Side chains at the interface of a minibinder and an SseB-domain protein

The target was an SseB protein N-terminal domain-containing protein from Microbacteriaceae, possibly just one domain of it.

Target sequence: MSLIDPTPETVATLDALSDAARARPGDFAAMDALWRAVYALPHWSFIARGSEDAPSPFIGQLANGPMVLAFTTRQRAHGGALAAGLDEEAASRVLSVPLPGAVEWLAAFAQQGVAGVVFDMPEQGYMAPLQNLLPMQAHIASTPPA

The site spanned helices, strands and loops, mixing nonpolar surface with charged side chains. An 84-residue minibinder met it with three helices and several loops.

Starting binder: MKPYSEMTPKEKKKFKYYGLKAMSVKTFKRLKRKMKAAKKKAAKEVRKELGKGASKKEFLKAYRKKRGETKEIHAIFKEMLENE

Co-folded model of the target and the binder:
């Protein structure tokens, strides 16, 4: 019922695409299908940090560097915050950014040394370098799905 | 900026797509299984604490608090992050 969140069916589709991409590493078509579905979401959700005036997303330290934790739903953002060890009050602070602006907003964090974005930890964990977000946006906009 | 679809194979390789390959499928499934078990244990503890009479809303609120306090869940999540 949330105007921010996709339907449960859309989330199930994303999960299946993530599973397929994980099963076939290096398969560009599988990754393309996954990311098209991610960019088709109405919003991307984040664990809100910082002030209300200048909110920032939670940054996790992954093996490959600092990564923004992003989520397909507000519920997954809340759950991810709890799993990361934030208390309920902090975990309830979810920031949802509408697309396409979320892409541009998130890409700008590369200037602060953020290496990438990871979606839906711990349920899935698919990721992209921040430097790929704008080129992927352009690719998706100019190329219909197969 | 050139769309990804217009890039040569050499350009695509240099513009590396960093997907799901950081963690093996086997390791990922093992850690997901551990996380699910830890969450189930937390749910059982909350059910015991609240008893049979608690509403779904009361249960969910207590469960979310228990999850935030559960160091085993935090440790599994940290391991998942460190392997990605």

All structures and outcomes here were predicted by computer, and none was tested experimentally. Each trial edited the running best, initially the starting binder, and only improvements were carried forward.

Under G19Y/E82W, predicted affinity fell sharply. Binder Gly19, in a loop, had grazed target Met31 and Met127, and binder Glu82, in helix 4, had grazed target Ala63. The variant could not be placed reliably. Either ring may have lacked room.

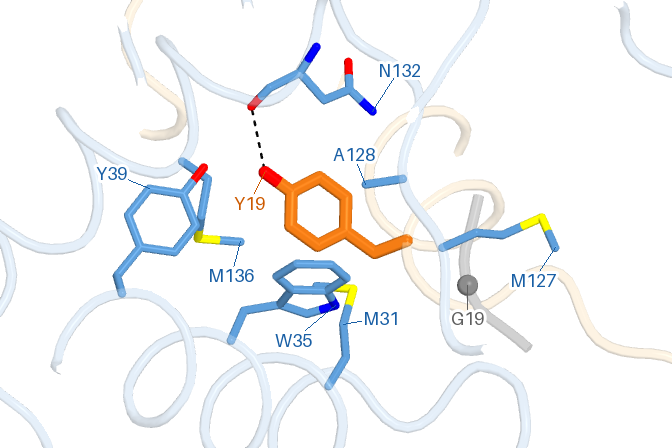
G19Y near target Met31, Trp35 and Met127, with the old side chain gray, the new one orange and target residues blue. Each close-up shows one of several predicted models, with close polar atoms joined by dashes; only those that persist from model to model count as bonds in the text.

Y4H/E84Y: predicted binding held steady versus the running best. At binder loop position 4, histidine kept target Phe28 but lost His139. At the binder's C-terminus, tyrosine gave up a salt bridge to target Arg22 while adding packing and hydrogen bonds to the target backbone at Gln124 and Gly125. Gains and losses may have cancelled.

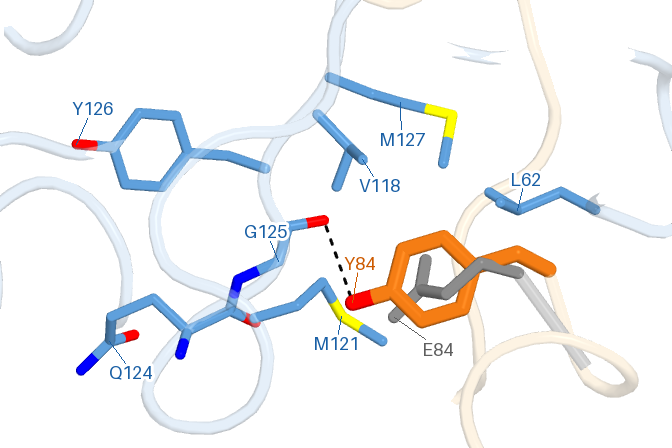
E84Y among target Leu62, Met121, Gln124 and Gly125.

Given Y17L/A22Q, the variant was expected to bind far better than the running best, and both loop edits were kept. Binder Tyr17 had lain against target Met31, Trp35 and Met136. Leucine instead met target Phe28, Pro135, Met136 and His139, with a backbone hydrogen bond to Asn132. Binder Tyr18 gained target Phe28 and Asp32, while binder Gln22 made only glancing contacts. The loop may have seated better, though neither edit was tested alone.

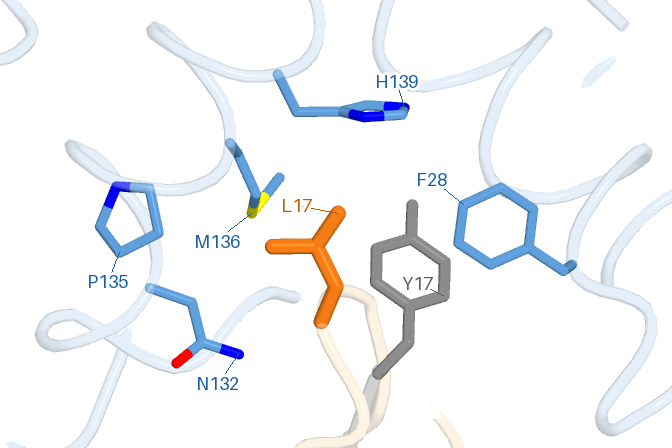
Y17L beside target Phe28, Pro135, Met136 and His139, with the old binder overlaid on the new pose.

Modelled binding after H74Y deteriorated greatly. This helix 4 position moved from target Gly85 to Ala84, and binder Met23 and Glu84 lost their polar links to target Arg22. The larger ring perhaps disturbed the fit well beyond its neighbours.

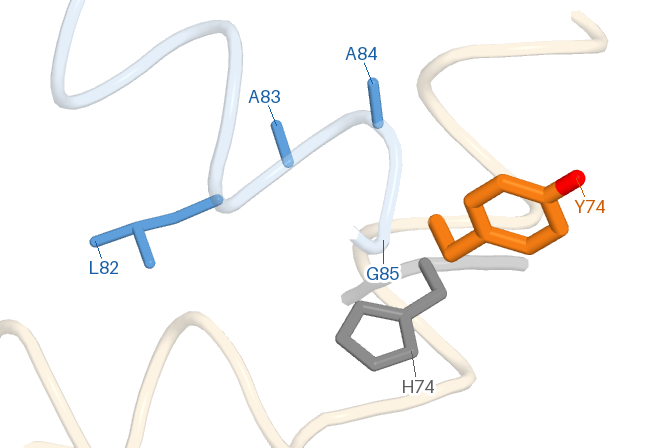
H74Y beside target Ala84 and Gly85.

Under Y18G, predicted affinity held steady. Binder Tyr18 had covered target Phe28, Met31, Trp35 and Met136 and hydrogen-bonded to Asp32, whereas glycine merely brushed target Pro129. The binder shifted, and new contacts, including a salt bridge from its Lys32 to target Asp19, may have compensated.

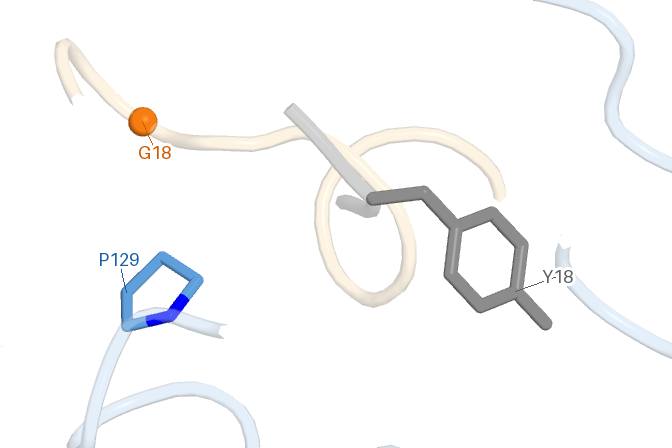
Y18G near target Pro129, with the old binder overlaid on the new pose.

V25A/G68S left computed binding about level with the running best. In binder helix 2, Ala25 kept target Arg22 but lost Ala23. In helix 3, Ser68, like glycine, only skimmed the surface around target Leu86. Both small changes seemed tolerable.

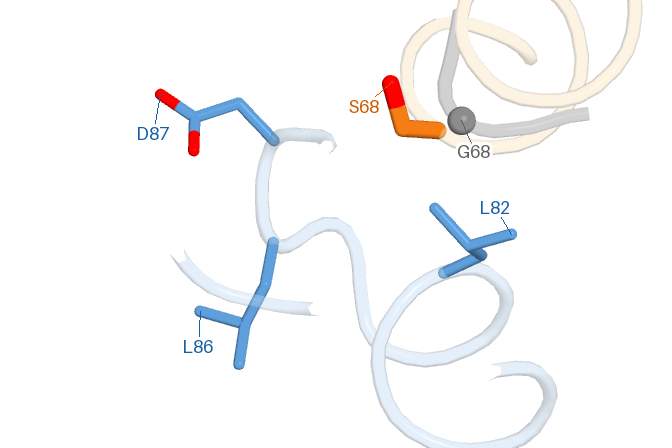
G68S near target Leu82, Leu86 and Asp87.

Given I73L/F77L, binding was expected to fall far short of the running best, and no dependable complex emerged. In binder helix 4, Ile73 had touched target Ala83, and Phe77 had nestled among target Leu69, Ala83, Ala84, Met121 and Pro122. Both replacements were nonpolar, suggesting that this patch required shape as well as hydrophobicity.

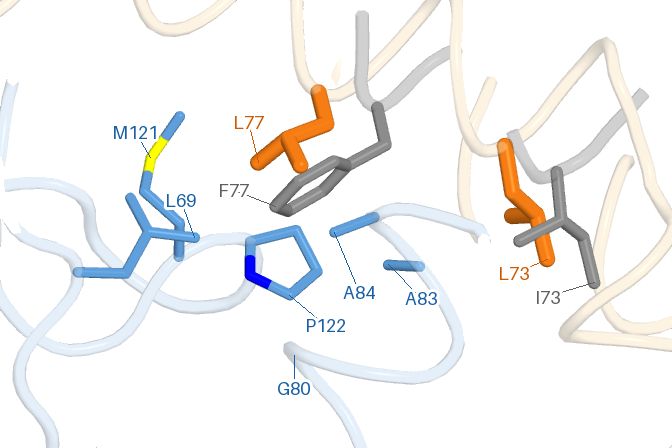
I73L/F77L against target Leu69, Ala83, Met121 and Pro122.

Predicted binding after K21L deteriorated severely, leaving the binder's placement uncertain. Binder Lys21, in the loop, had made a backbone hydrogen bond to target Asn64. Leucine has the same backbone groups, so that contact did not explain the loss.

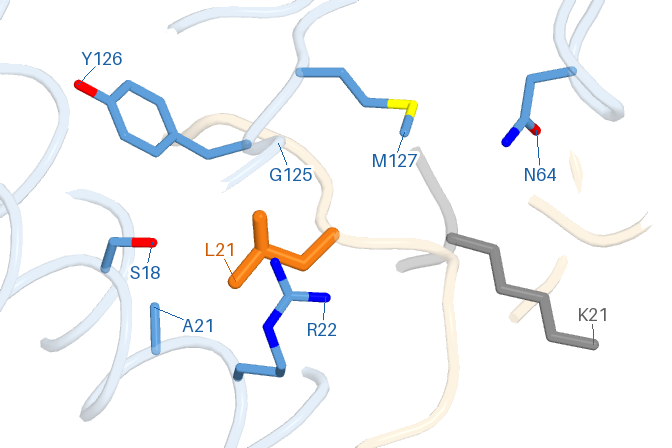
K21L near target Arg22, Asn64 and Tyr126, with the variant overlaid on the earlier pose.

Under Y4L/R64V, predicted affinity went down. Binder position 4 lost target Phe28 and His139, and position 64, in helix 3, exchanged target His78 and Leu82 for Gln75. The shorter side chains probably lacked reach, and new salt bridges elsewhere did not appear to compensate.

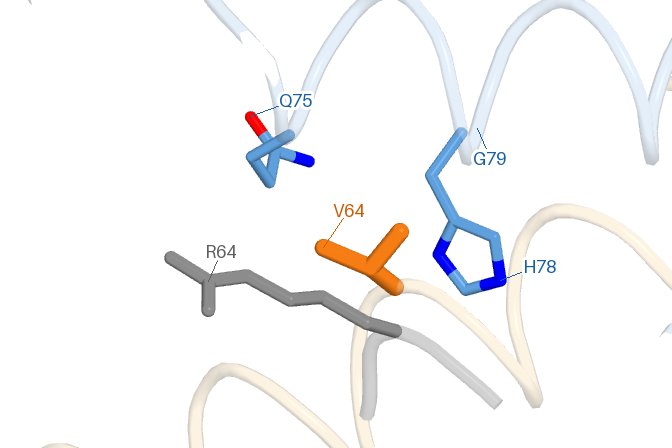
R64V near target Gln75 and His78, with the old binder overlaid on the new pose.

F28S/R64N: computed binding deteriorated greatly versus the running best, with no reliable placement. Binder Phe28, in helix 2, had rested on target Arg22 and Gln124, and binder Arg64 on target His78 and Leu82. Small polar replacements presumably could not cover those surfaces.

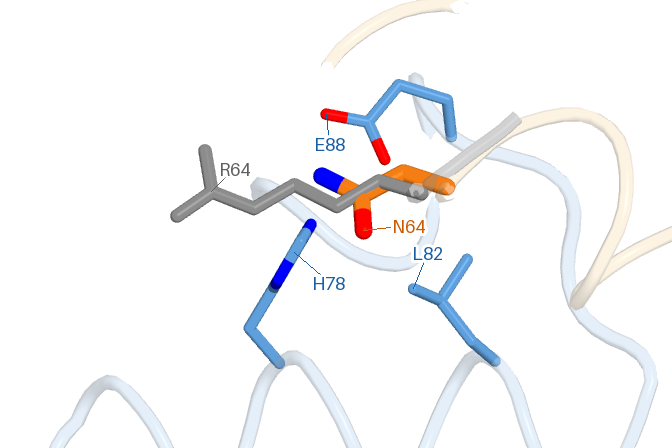
R64N near target His78, Leu82 and Glu88.

Given G19W/M23E, the variant was expected to bind far more weakly, and its position was unresolved. In the binder loop, Gly19 had brushed target Pro129, and Met23 had made a backbone hydrogen bond to target Arg22. Position 19 may need glycine's smallness or flexibility, although both aromatic replacements came with another edit.

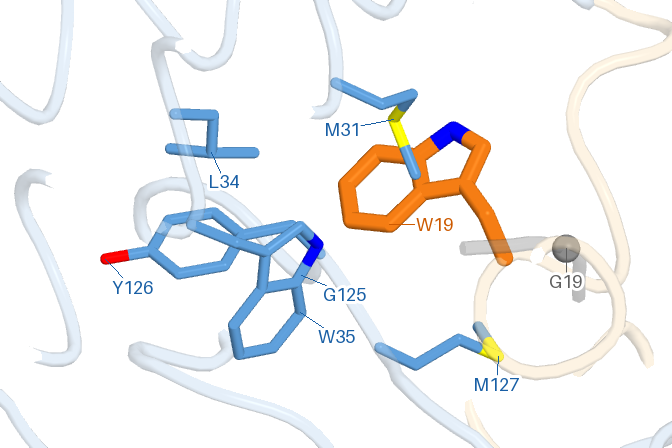
G19W near target Met31, Trp35 and Met127, with the variant overlaid on the earlier pose.

Modelled binding after L20I/L81P deteriorated, and the binder shifted. Its loop residue 20 lost target Met67. In its helix 4, Pro81 met target Met127 but gave up Leu62, Met121 and a backbone hydrogen bond with Ala63. Proline lacks an amide hydrogen and may have distorted the helix end.

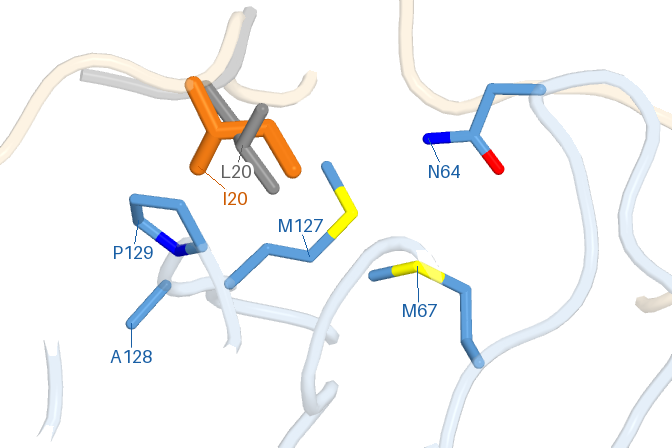
L20I beside target Met67, Met127 and Pro129.

Under Y18W, predicted affinity dropped. Tryptophan kept target Met31, Trp35 and Met136 but lost Phe28 and the hydrogen bond to Asp32, and binder Leu17 lost its bond to target Asn132. Since glycine had been tolerated, awkward bulk was a likelier cause than the missing hydroxyl.

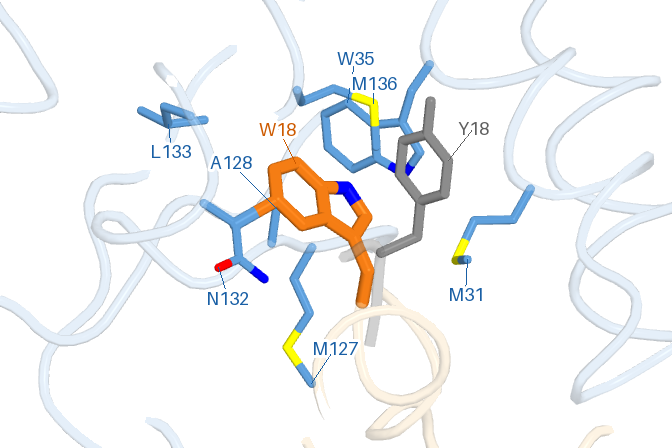
Y18W among target Met31, Trp35, Asn132 and Met136.

L17F/F77M: predicted binding fell far below the running best. Binder Phe17 reached target Met31 but lost Pro135 and the bond to Asn132, while binder Met77 lost target Leu69 and Ala84. A ring may have suited position 17 poorly, or a flexible chain may have underfilled the space at 77.

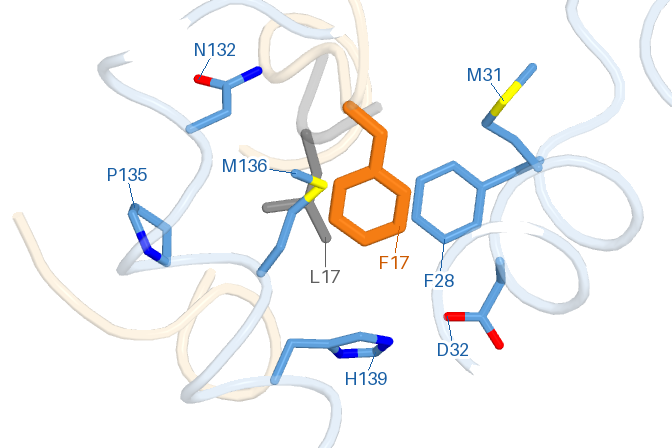
L17F among target Phe28, Met31, Met136 and His139.

Given K39Y, the variant was expected to surpass the running best in binding, and the edit was kept. In binder helix 2, lysine had skimmed target Pro122 and Glu123, whereas tyrosine skimmed Gly79, Ala83 and Pro122. A ring might suit that mostly nonpolar surface, but such light contacts explained little.

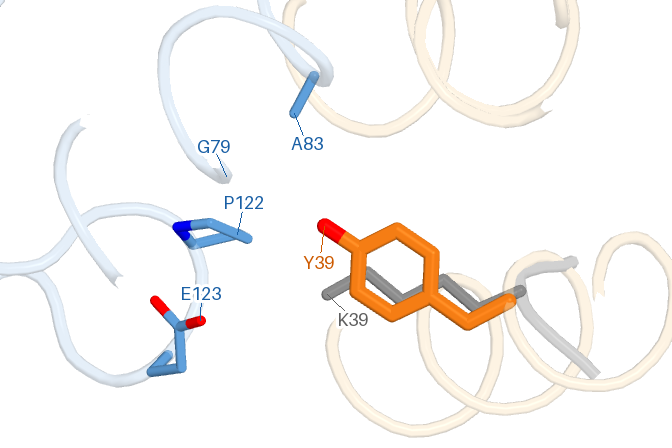
K39Y near target Gly79, Ala83, Pro122 and Glu123.

Computed binding after L17A/V25K deteriorated sharply, and no trustworthy arrangement was found. Alanine at binder position 17 was probably too short to replace leucine against target Pro135, Met136 and His139. Binder Lys25 may also have been repelled by target Arg22, where valine had rested.

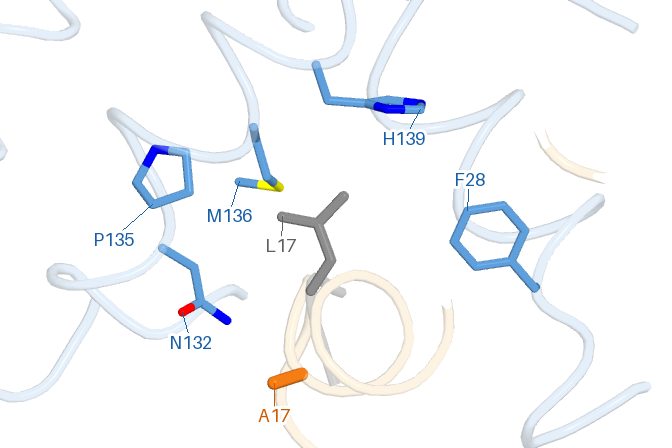
L17A near target Pro135, Met136 and His139.

Under M23Q/K65H, predicted affinity went down. Binder position 23 lost its backbone hydrogen bond to target Arg22. In binder helix 3, His65 gained a hydrogen bond to target Glu88, but its neighbour Arg64 left target His78 and Leu82. The new bond may have come at the expense of existing packing.

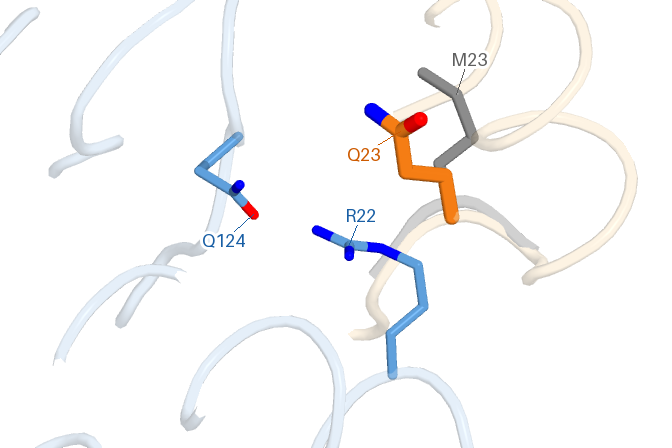
M23Q beside target Arg22 and Gln124.

K14E/R67L: predicted binding improved over the running best, and both edits were kept. Binder position 14, in helix 1, made no lasting target contact before or after. In helix 3, Leu67 lay against target Leu82, as arginine had. A nonpolar partner plausibly suited that leucine, and binder His74 and Met80 gained packing, but the two edits' effects could not be separated.

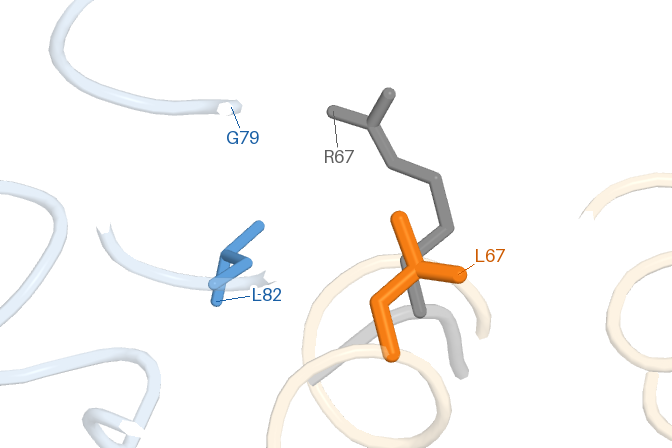
R67L beside target Gly79 and Leu82.

Given L17M/F77V, binding was expected to fall far short of the running best, and the complex could not be modelled confidently. Valine at binder position 77 probably could not span target Leu69, Ala84 and Met121 as phenylalanine had. Binder Met17 may also have fitted less snugly than leucine against target Pro135 and Met136.

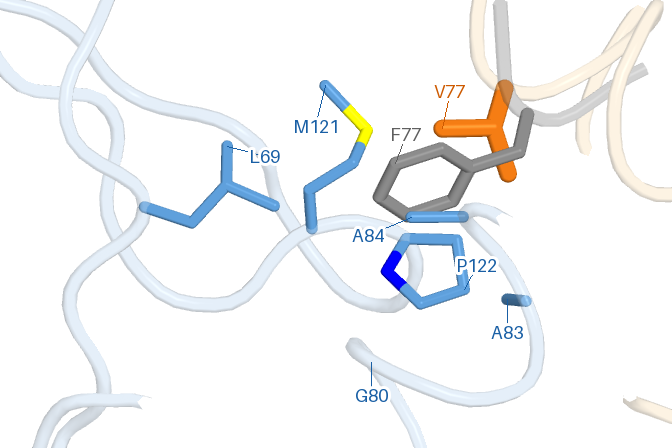
F77V near target Leu69, Ala84, Met121 and Pro122.

The overall best design carried K14E/Y17L/A22Q/K39Y/R67L. It was predicted to bind far better than the start, with a confidently modelled interface.

Final binder: MKPYSEMTPKEKKEFKLYGLKQMSVKTFKRLKRKMKAAYKKAAKEVRKELGKGASKKEFLKAYRKKLGETKEIHAIFKEMLENE

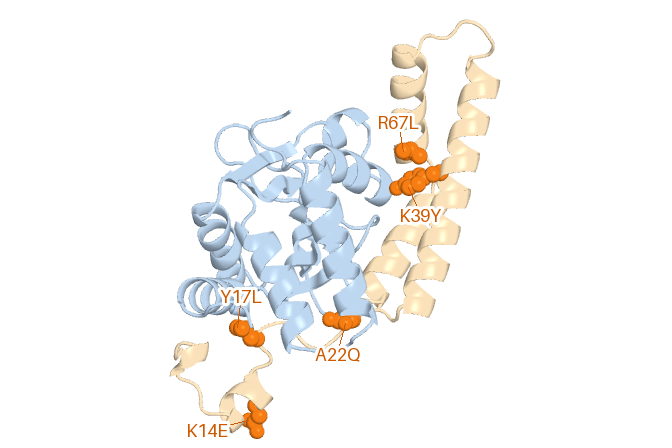
The final complex, with the target pale blue, the binder pale orange and side chains that differ from the start as orange spheres.

The predictions favored a binder that covered two largely nonpolar patches. On one, binder Leu17 set a branched aliphatic chain against target Pro135, Met136 and His139, while binder Tyr18 covered target Met31 and Trp35, although glycine could replace it. On the other, binder Phe77 set an aromatic ring among target Leu69, Ala83, Ala84, Met121 and Pro122, flanked by binder Ile73, His74, Met80 and Leu81. Around these patches, the favored binder had aromatic residues at 28 and 39, a long arginine at 64 and leucine at 67, and it retained Gly19 and Lys21 in the loop.

Single edits argued against tryptophan at binder position 18, leucine at 21 and tyrosine at 74. Less certainly, because the edits came in pairs, the predictions also disfavored replacing binder Leu17 or Phe77, adding bulk at 19, shortening 28 or 64, and placing proline at 81.